The target is a bacterial peroxidase-related enzyme.

Target sequence: MTWIRTIPWDEAEGELRQAYDWQAASLGEPAEFTRLGSLYPPIVDERLRLYRTVEHCPSSLSPTERQLACYVTSLLNDTPHCGSGLRHKLLGLGLDPALLDAVEARPEEAATGDERLDAICGYAAVLTRSPGAVAEADLARLRSFGLDDLDLVDLNNLVAYYNYINRVANGLGLRTTLNPHEATHAVPPAP

Starting nanobody, numbered sequentially along its chain: EVQLVESGGGVVQPGGSLRLSCAASGFTEGISVMYWYRQAAGIERELIASISNGGYTNYVDSVKGRFTISRDNSENTMYLQMNSLRAEDTGLYYCATVIVLFFEFASVWGQGTLVTVSS

This is the structural model for those sequences.
């Protein structure tokens, strides 16, 4: 499935094995994305640690706001691996599949019916597609919907992190999707 | 050890009904979304229905109005009621879910249960 060699779970040693075993305790197996970094185990650990730090920012962003910003980011970067996982998370948060279909159809101009959420998605879109075009006015708009500076830092870090992992997945050929509308890519073999 | 086990498949005549079950075990947290897939001979698996823990359902057009997905969270079991079955519904039916940890995920698949619609 991926375009580079990865270390199988049963051959993993040292810190790679520890990361694999830790994931398997929750996921049943090491994650495909984690395996992409297996030839250089320190990157596996550092990416997981950084995500944990980003995810635990004590901002006022709701879980829906966080995950939808990442979904928009992943859709704009054509990253079906990350996008399909985020769709699963959003469905688990109780979002209507029809709303997610609408976002998927026009991720650069998400229209959710919630002005604050739309502004958050709009920021994710600009930061993803045209990072050099982001202006102070974009932050002022977010502030007008009640985001303070900690919220802005959190949103910025989250979108930047997903831009990083989208590029890792796409750049190394991780295209597996779990809940695709068009499931023509790799699906795990039947047992 | 996480598992999904399907049951309820069988042979049925066109226009008949079947109820499939998917029992989940070994999960340490609640299951957010559960899915039914089917695979006809020579075709890739296709998603046919899903149900979230919040009760939202989704169906592909070919089964809308004929199939009903439901779940019993107290028993970690999902169901697919299949009515007005047609020959093209013949295939191996899988239940599936996704386990998520941070930004990463893994799929969990059942072994499948065979549905044959023939006269």
């Amino acid at each position: 499935m991926t375009w580079i060699r990865t270390i199988p779970w049963d051959e993993a040693e040292g810190e790679l094995r520890q990361a694999y075993d830790w994931q398997a305790a929750s996921l049943g197996e090491p994650a495909e994305f984690t395996r992409l970094g297996s030839l250089y185990p320190p990157i596996v650990d550092e990416r997981l640690r950084l995500y944990r730090t980003v995810e635990h920012c004590p901002s006022s962003l709701s879980p829906t706001e966080r995950q939808l910003a990442c979904y928009v980011t992943s859709l704009l970067n054509d990253t079906p691996h990350c996008g399909s996982g985020l769709r699963h998370k959003l469905l688990g948060l109780g979002l209507d599949p029809a709303l997610l279909d609408a976002v998927e159809a026009r991720p650069e101009e998400a229209a959710t019916g919630d002005e604050r959420l739309d502004a958050i998605c709009g920021y994710a879109a600009v930061l993803t597609r045209s990072p050099g075009a982001v202006a102070e006015a974009d932050l002022a708009r977010l502030r007008s919907f009640g985001l303070d500076d900690l919220d802005l830092v959190d949103l910025n870090n989250l979108v930047a992190y997903y831009n990083y992992i989208n590029r890792v997945a796409n750049g190394l050929g991780l295209r597996t999707t779990l809940n695709p509308h068009e499931a023509t890519h790799a699906v795990p073999p039947a047992p | 050890e996480v598992q999904l086990v399907e049951s309820g498949g069988g042979v049925v005549q066109p226009g008949g009904s079947l109820r499939l079950s998917c029992a989940a075990s070994g999960f340490t947290e609640g299951i957010s979304v559960m899915y039914w897939y089917r695979q006809a001979a020579g075709i890739e698996r296709e998603l046919i229905a899903s149900i979230s823990n919040g009760g939202y359902t989704n169906y592909v057009d070919s089964v809308k109005g004929r199939f009903t997905i439901s779940r019993d969270n107290s028993e970690n079991t999902m169901y697919l009621q299949m009515n007005s079955l047609r020959a093209e519904d013949t295939g191996l039916y899988y239940c599936a879910t996704v386990i998520v940890l941070f930004f990463e995920f893994a799929s969990v698949w059942g072994q499948g249960t065979l549905v044959t619609v023939s006269s």

All structures and binding changes described here are computed predictions rather than experimental observations.

What happens if the binder takes V to K at position 33 and Y to K at position 56? In CDR1, V33 touches target H88 and L91; in CDR2, Y56 lies against target L95, D96 and P97.

Result: The variant is expected to be a far weaker binder than the starting design, which remains the incumbent. No reliable pose emerges, but lysines probably suit these largely nonpolar contacts poorly.

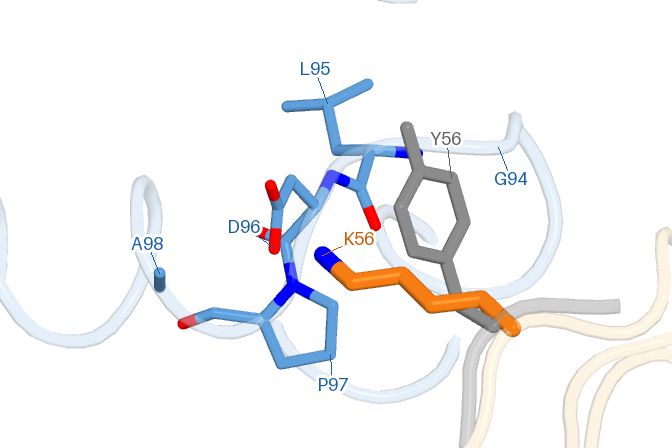
Y to K at position 56, laid onto the earlier pose near target L95, D96 and P97, with the old side chain gray, the new orange and target residues blue. Only one of the repeated predictions is pictured each time, with dashes for its possible hydrogen bonds; a bond that most other predictions lack is treated as absent in the text.

What about Y to R at position 35 with L to P at position 101? Binder Y35 hydrogen-bonds to target H88, while L101, in CDR3, rests on target W22, Q23 and L27.

Result: A much weaker binder is expected, with uncertain placement. Arginine may pack poorly on the histidine, or proline may distort the loop.

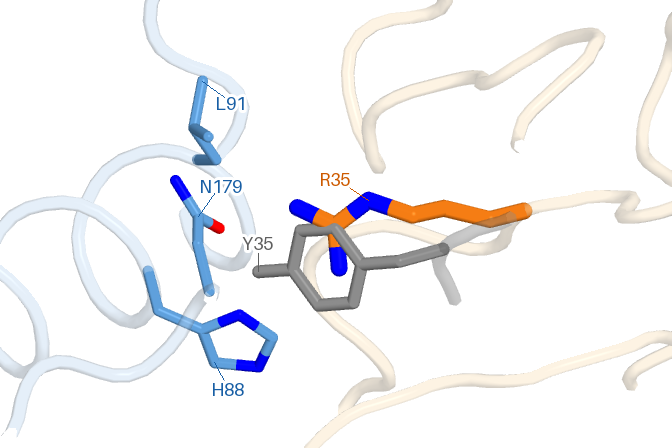
Y to R at position 35, with target H88, L91 and N179.

How does CDR3 respond to I to F at position 99 and F to I at position 102? Binder I99 touches target L27. Binder F102 meets target W22, L48, Y51 and R52, and its backbone hydrogen-bonds to target K89.

Result: This is expected to be a weaker binder, and its pose is unsettled. The swap preserves composition, suggesting that the ring's location matters.

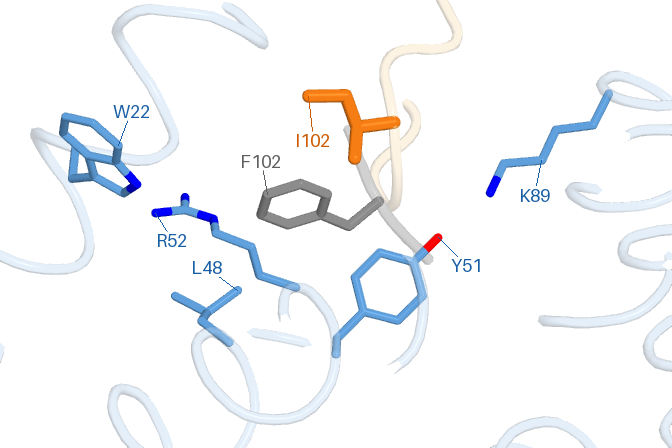
F to I at position 102, among target W22, L48, Y51, R52 and K89.

What follows from T to L at position 97, V to W at position 98 and A to G at position 106? Binder T97 makes no lasting contact, V98 touches target H88 and L178, and A106 touches target L27 and E29.

Result: The expectation is a far weaker binder, without a dependable pose. Tryptophan might crowd its site and glycine loosen the loop, though neither effect is isolated.

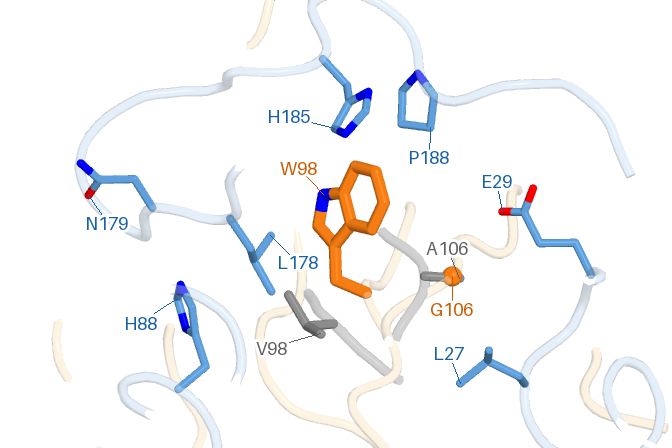
V to W at position 98 and A to G at position 106, with target L27, E29, H88 and L178.

How do V to Q at position 33, E to Y at position 104 and F to N at position 105 fare? Binder V33 contacts target H88 and L91, E104 hydrogen-bonds to target Q23 and T34, and F105 leans on target G85 and L178.

Result: Together they are expected to give a much weaker binder that cannot be placed reliably. Both nonpolar packing and hydrogen bonding may suffer.

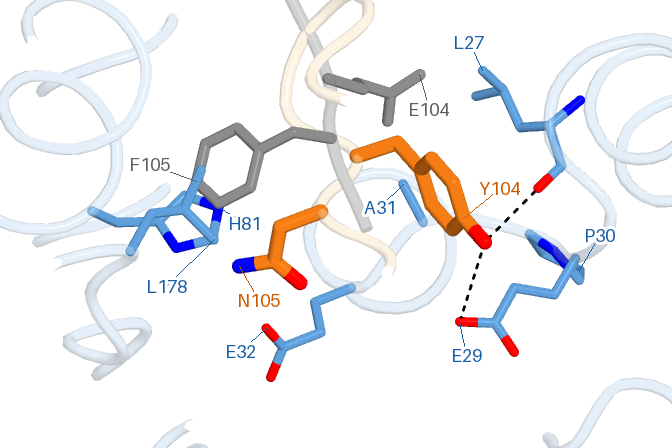
E to Y at position 104 and F to N at position 105, near target A31, H81 and L178.

What if E to Y at position 104 comes with N to I at position 58 instead? Besides its hydrogen bonds, binder E104 touches target A31 and F33; N58, in CDR2, only grazes target P97.

Result: Again a far weaker binder is expected, its pose unclear. The shared edit suggests the glutamate is valuable, although it is never changed alone.

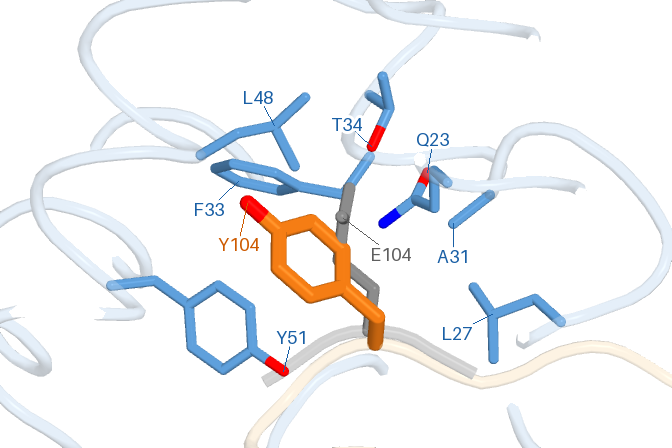
E to Y at position 104, with target Q23, A31, F33 and T34.

What comes of V to G at position 98, F to R at position 103 and A to G at position 106? Binder F103 nestles among target F33, L48, Y51, Y161 and I165. Binder V98 meets target H88 and L178, and A106 meets target L27 and E29.

Result: The variant is expected to be a much weaker binder, with no trustworthy pose. Putting charge in a hydrophobic pocket is plausibly costly, as is trimming two packing residues.

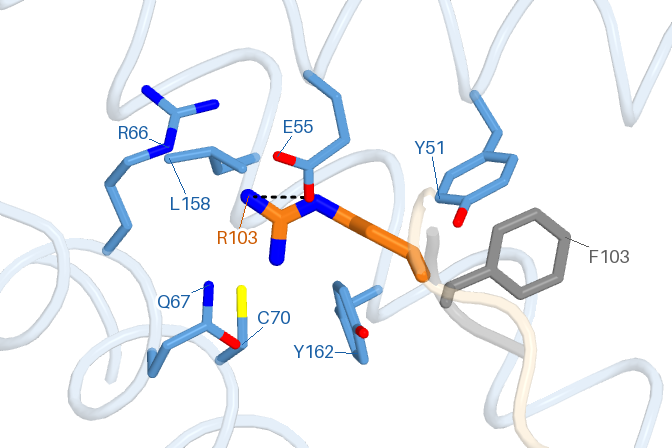
F to R at position 103, near target Y51, E55 and Y162.

What about V to Y at position 98 with S to M at position 107? Both original residues touch target L178, and V98 also reaches target H88.

Result: A weaker binder is expected, of uncertain geometry. Position 98 may prefer a medium-sized side chain, since variants with tryptophan, glycine and tyrosine all lose, though each carries other edits.

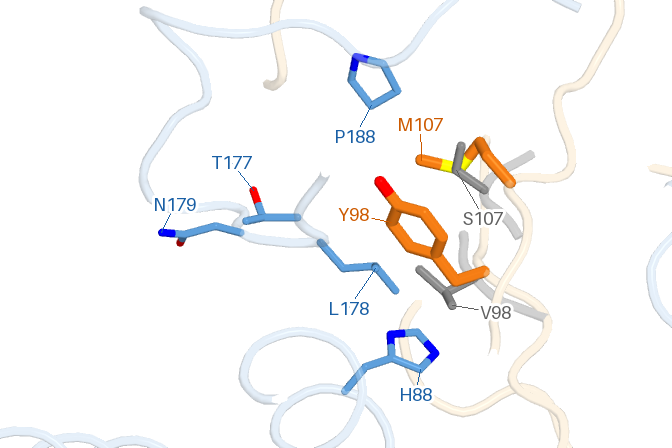
V to Y at position 98 and S to M at position 107, with target H88 and L178.

How does the binder take S to Y at position 32, L to V at position 101 and F to G at position 102? In CDR1, S32 brushes target H88 and G92. Binder L101 covers target W22, Q23 and L27, while F102 meets target W22, L48, Y51 and R52.

Result: It is expected to be a weaker binder, and the pose moves. Binder Y32 settles against target H88, K89 and G92, but V101 keeps only target L27 and G102 only its backbone bond to target K89. The lost packing probably outweighs the gain.

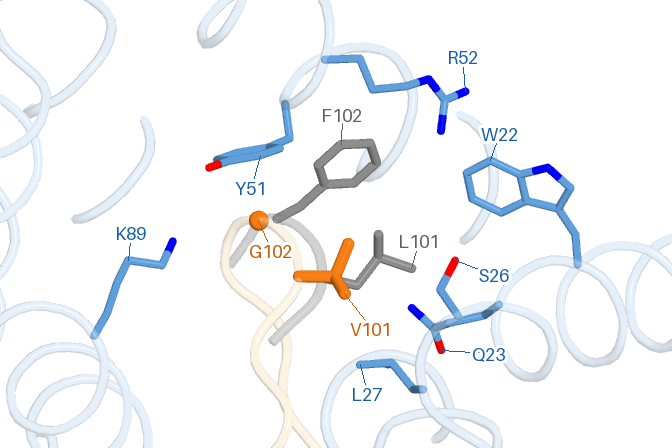
F to G at position 102 and L to V at position 101, with target W22, L27, Y51 and K89.

What is the effect of Y to E at position 35 and F to M at position 103? Binder Y35 lies against and hydrogen-bonds to target H88; F103 occupies the pocket around target F33, Y51 and Y161.

Result: This is expected to be a far weaker binder, with its placement unresolved. Losing either aromatic ring could be responsible.

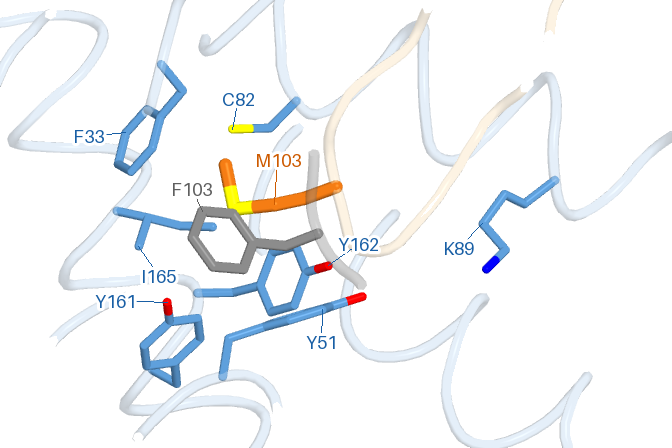
F to M at position 103, among target F33, Y51, Y161 and I165.

What happens with N to E at position 58, A to V at position 106 and S to L at position 107? Binder N58 skims target P97, A106 touches target L27 and E29, and S107 touches target L178.

Result: The variant is expected to be a stronger binder and becomes the incumbent, carrying all three edits forward. In a shifted pose, binder E58 forms a salt bridge with target R87 and rests on P97, though the target's like-charged D101 is close. Binder V106 and L107 keep their predecessors' partners. The charge pair, the extra nonpolar surface or both may help.

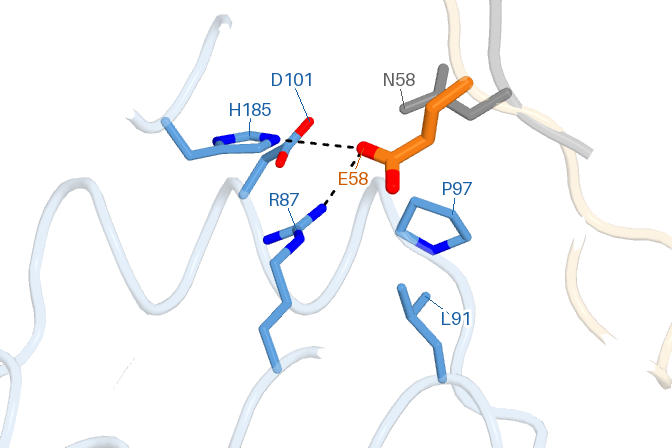
N to E at position 58, with target R87, P97 and D101.

What does V to T at position 100 do alone? Binder V100 sits against target K89.

Result: An about equally strong binder is expected, so the incumbent keeps valine. Threonine makes the same contact, probably because its branched shape is similar.

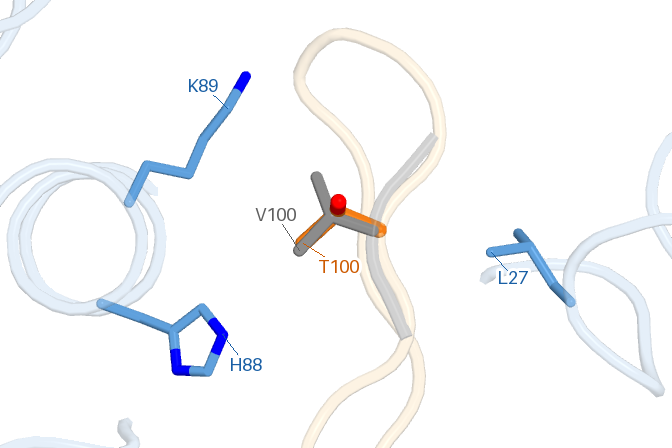
V to T at position 100, near target L27, H88 and K89.

And F to L at position 103? In the incumbent, F103 contacts target F33, Y51, Y161 and I165.

Result: This variant is expected to be a weaker binder. Leucine touches target Y51, Y161 and Y162 but misses F33 and I165. Elsewhere, binder E104 loses its hydrogen bond to target Q23, while binder S32 gains contact with target H88. The aromatic ring seems to fill this pocket better, consistent with the arginine and methionine variants.

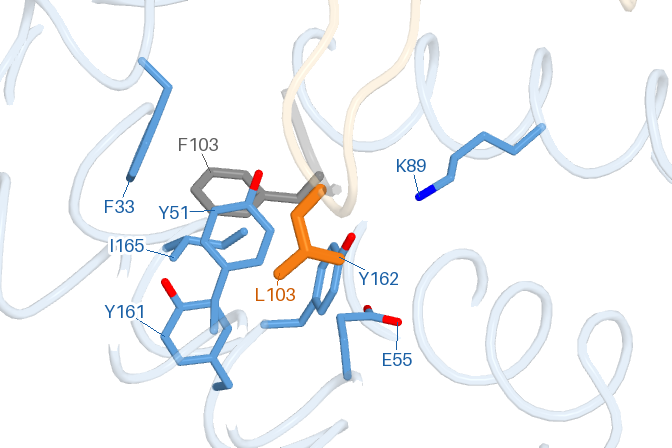
F to L at position 103, among target F33, Y51, Y161, Y162 and I165.

How do V to D at position 100 and F to W at position 102 fare? Binder V100 touches target K89; F102 bonds to that lysine through its backbone and lies against target W22, Y51 and R52.

Result: A much weaker binder is expected, with no clear pose. Despite the nearby lysine, aspartate may be costly to bury, and tryptophan may be too bulky.

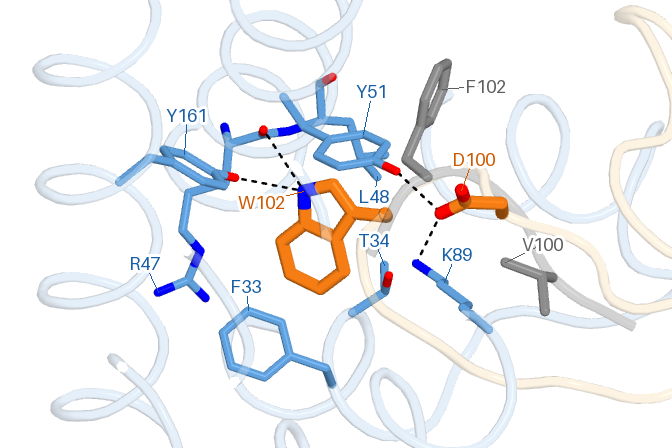
F to W at position 102 and V to D at position 100, with target L48, Y51 and K89.

What about L to I at position 107? Binder L107 rests against target L178.

Result: The variant is expected to be a stronger binder and replaces the incumbent. Isoleucine touches the same target residue, so the contacts do not explain the gain.

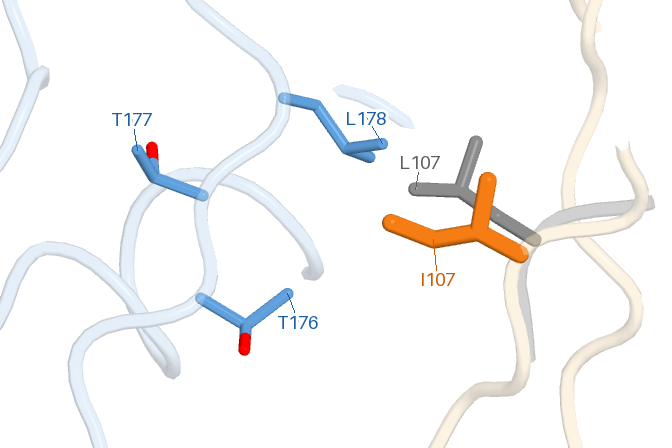
L to I at position 107, beside target T176, T177 and L178.

What follows from L to F at position 101 and F to W at position 105? Binder L101 now spans target W22, Q23, S26 and L27, and F105 touches target H81 and G85.

Result: A stronger binder is expected, and both edits enter the incumbent. Binder F101 keeps the same partners. Binder W105 hydrogen-bonds to the backbone of target H81 and adds contacts with target S84, T176, T177 and L178, while binder F102 regains target L48. Tryptophan's broader ring and NH donor offer a likely explanation, but neither edit is tested alone.

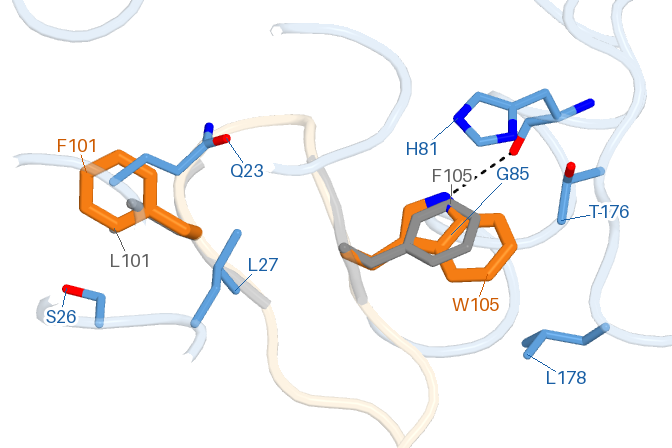
F to W at position 105 and L to F at position 101, with target Q23, L27, H81, G85 and L178.

This incumbent is the best design overall and is expected to be a far stronger binder than the start. It carries E58, F101, W105, V106 and I107.

Final sequence: EVQLVESGGGVVQPGGSLRLSCAASGFTEGISVMYWYRQAAGIERELIASISNGGYTEYVDSVKGRFTISRDNSENTMYLQMNSLRAEDTGLYYCATVIVFFFEWVIVWGQGTLVTVSS

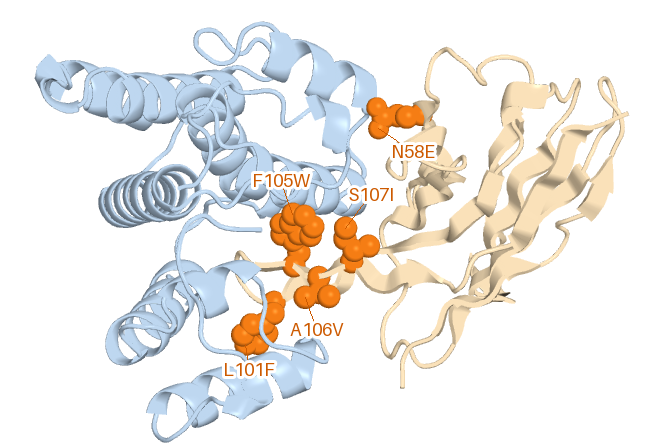
The final complex, with the target pale blue, the binder pale orange and side chains that differ from the start as orange spheres.

The predictions favor a largely hydrophobic CDR3 with an aromatic center: binder F101 against target W22 and L27, F102 against target W22 and Y51, F103 in the pocket of target F33, Y51, Y161 and I165, and W105 between target H81 and L178. Branched nonpolar residues suit the flanking binder positions 98, 99, 106 and 107, with isoleucine preferred to leucine at 107, while position 100 accepts valine or threonine. Binder V33 and Y56 extend the packing toward target L91 and P97. The favored polar pairings are binder Y35 with target H88, binder E58 with target R87, and binder E104 with target Q23 and T34.

The predictions disfavor leucine in place of the ring at binder position 103. With less certainty, because the edits come in combinations, they also argue against replacing binder Y35, F102 or E104, placing glycine or a large ring at position 98, putting proline or glycine into CDR3, and introducing charge where the binder relies on nonpolar packing.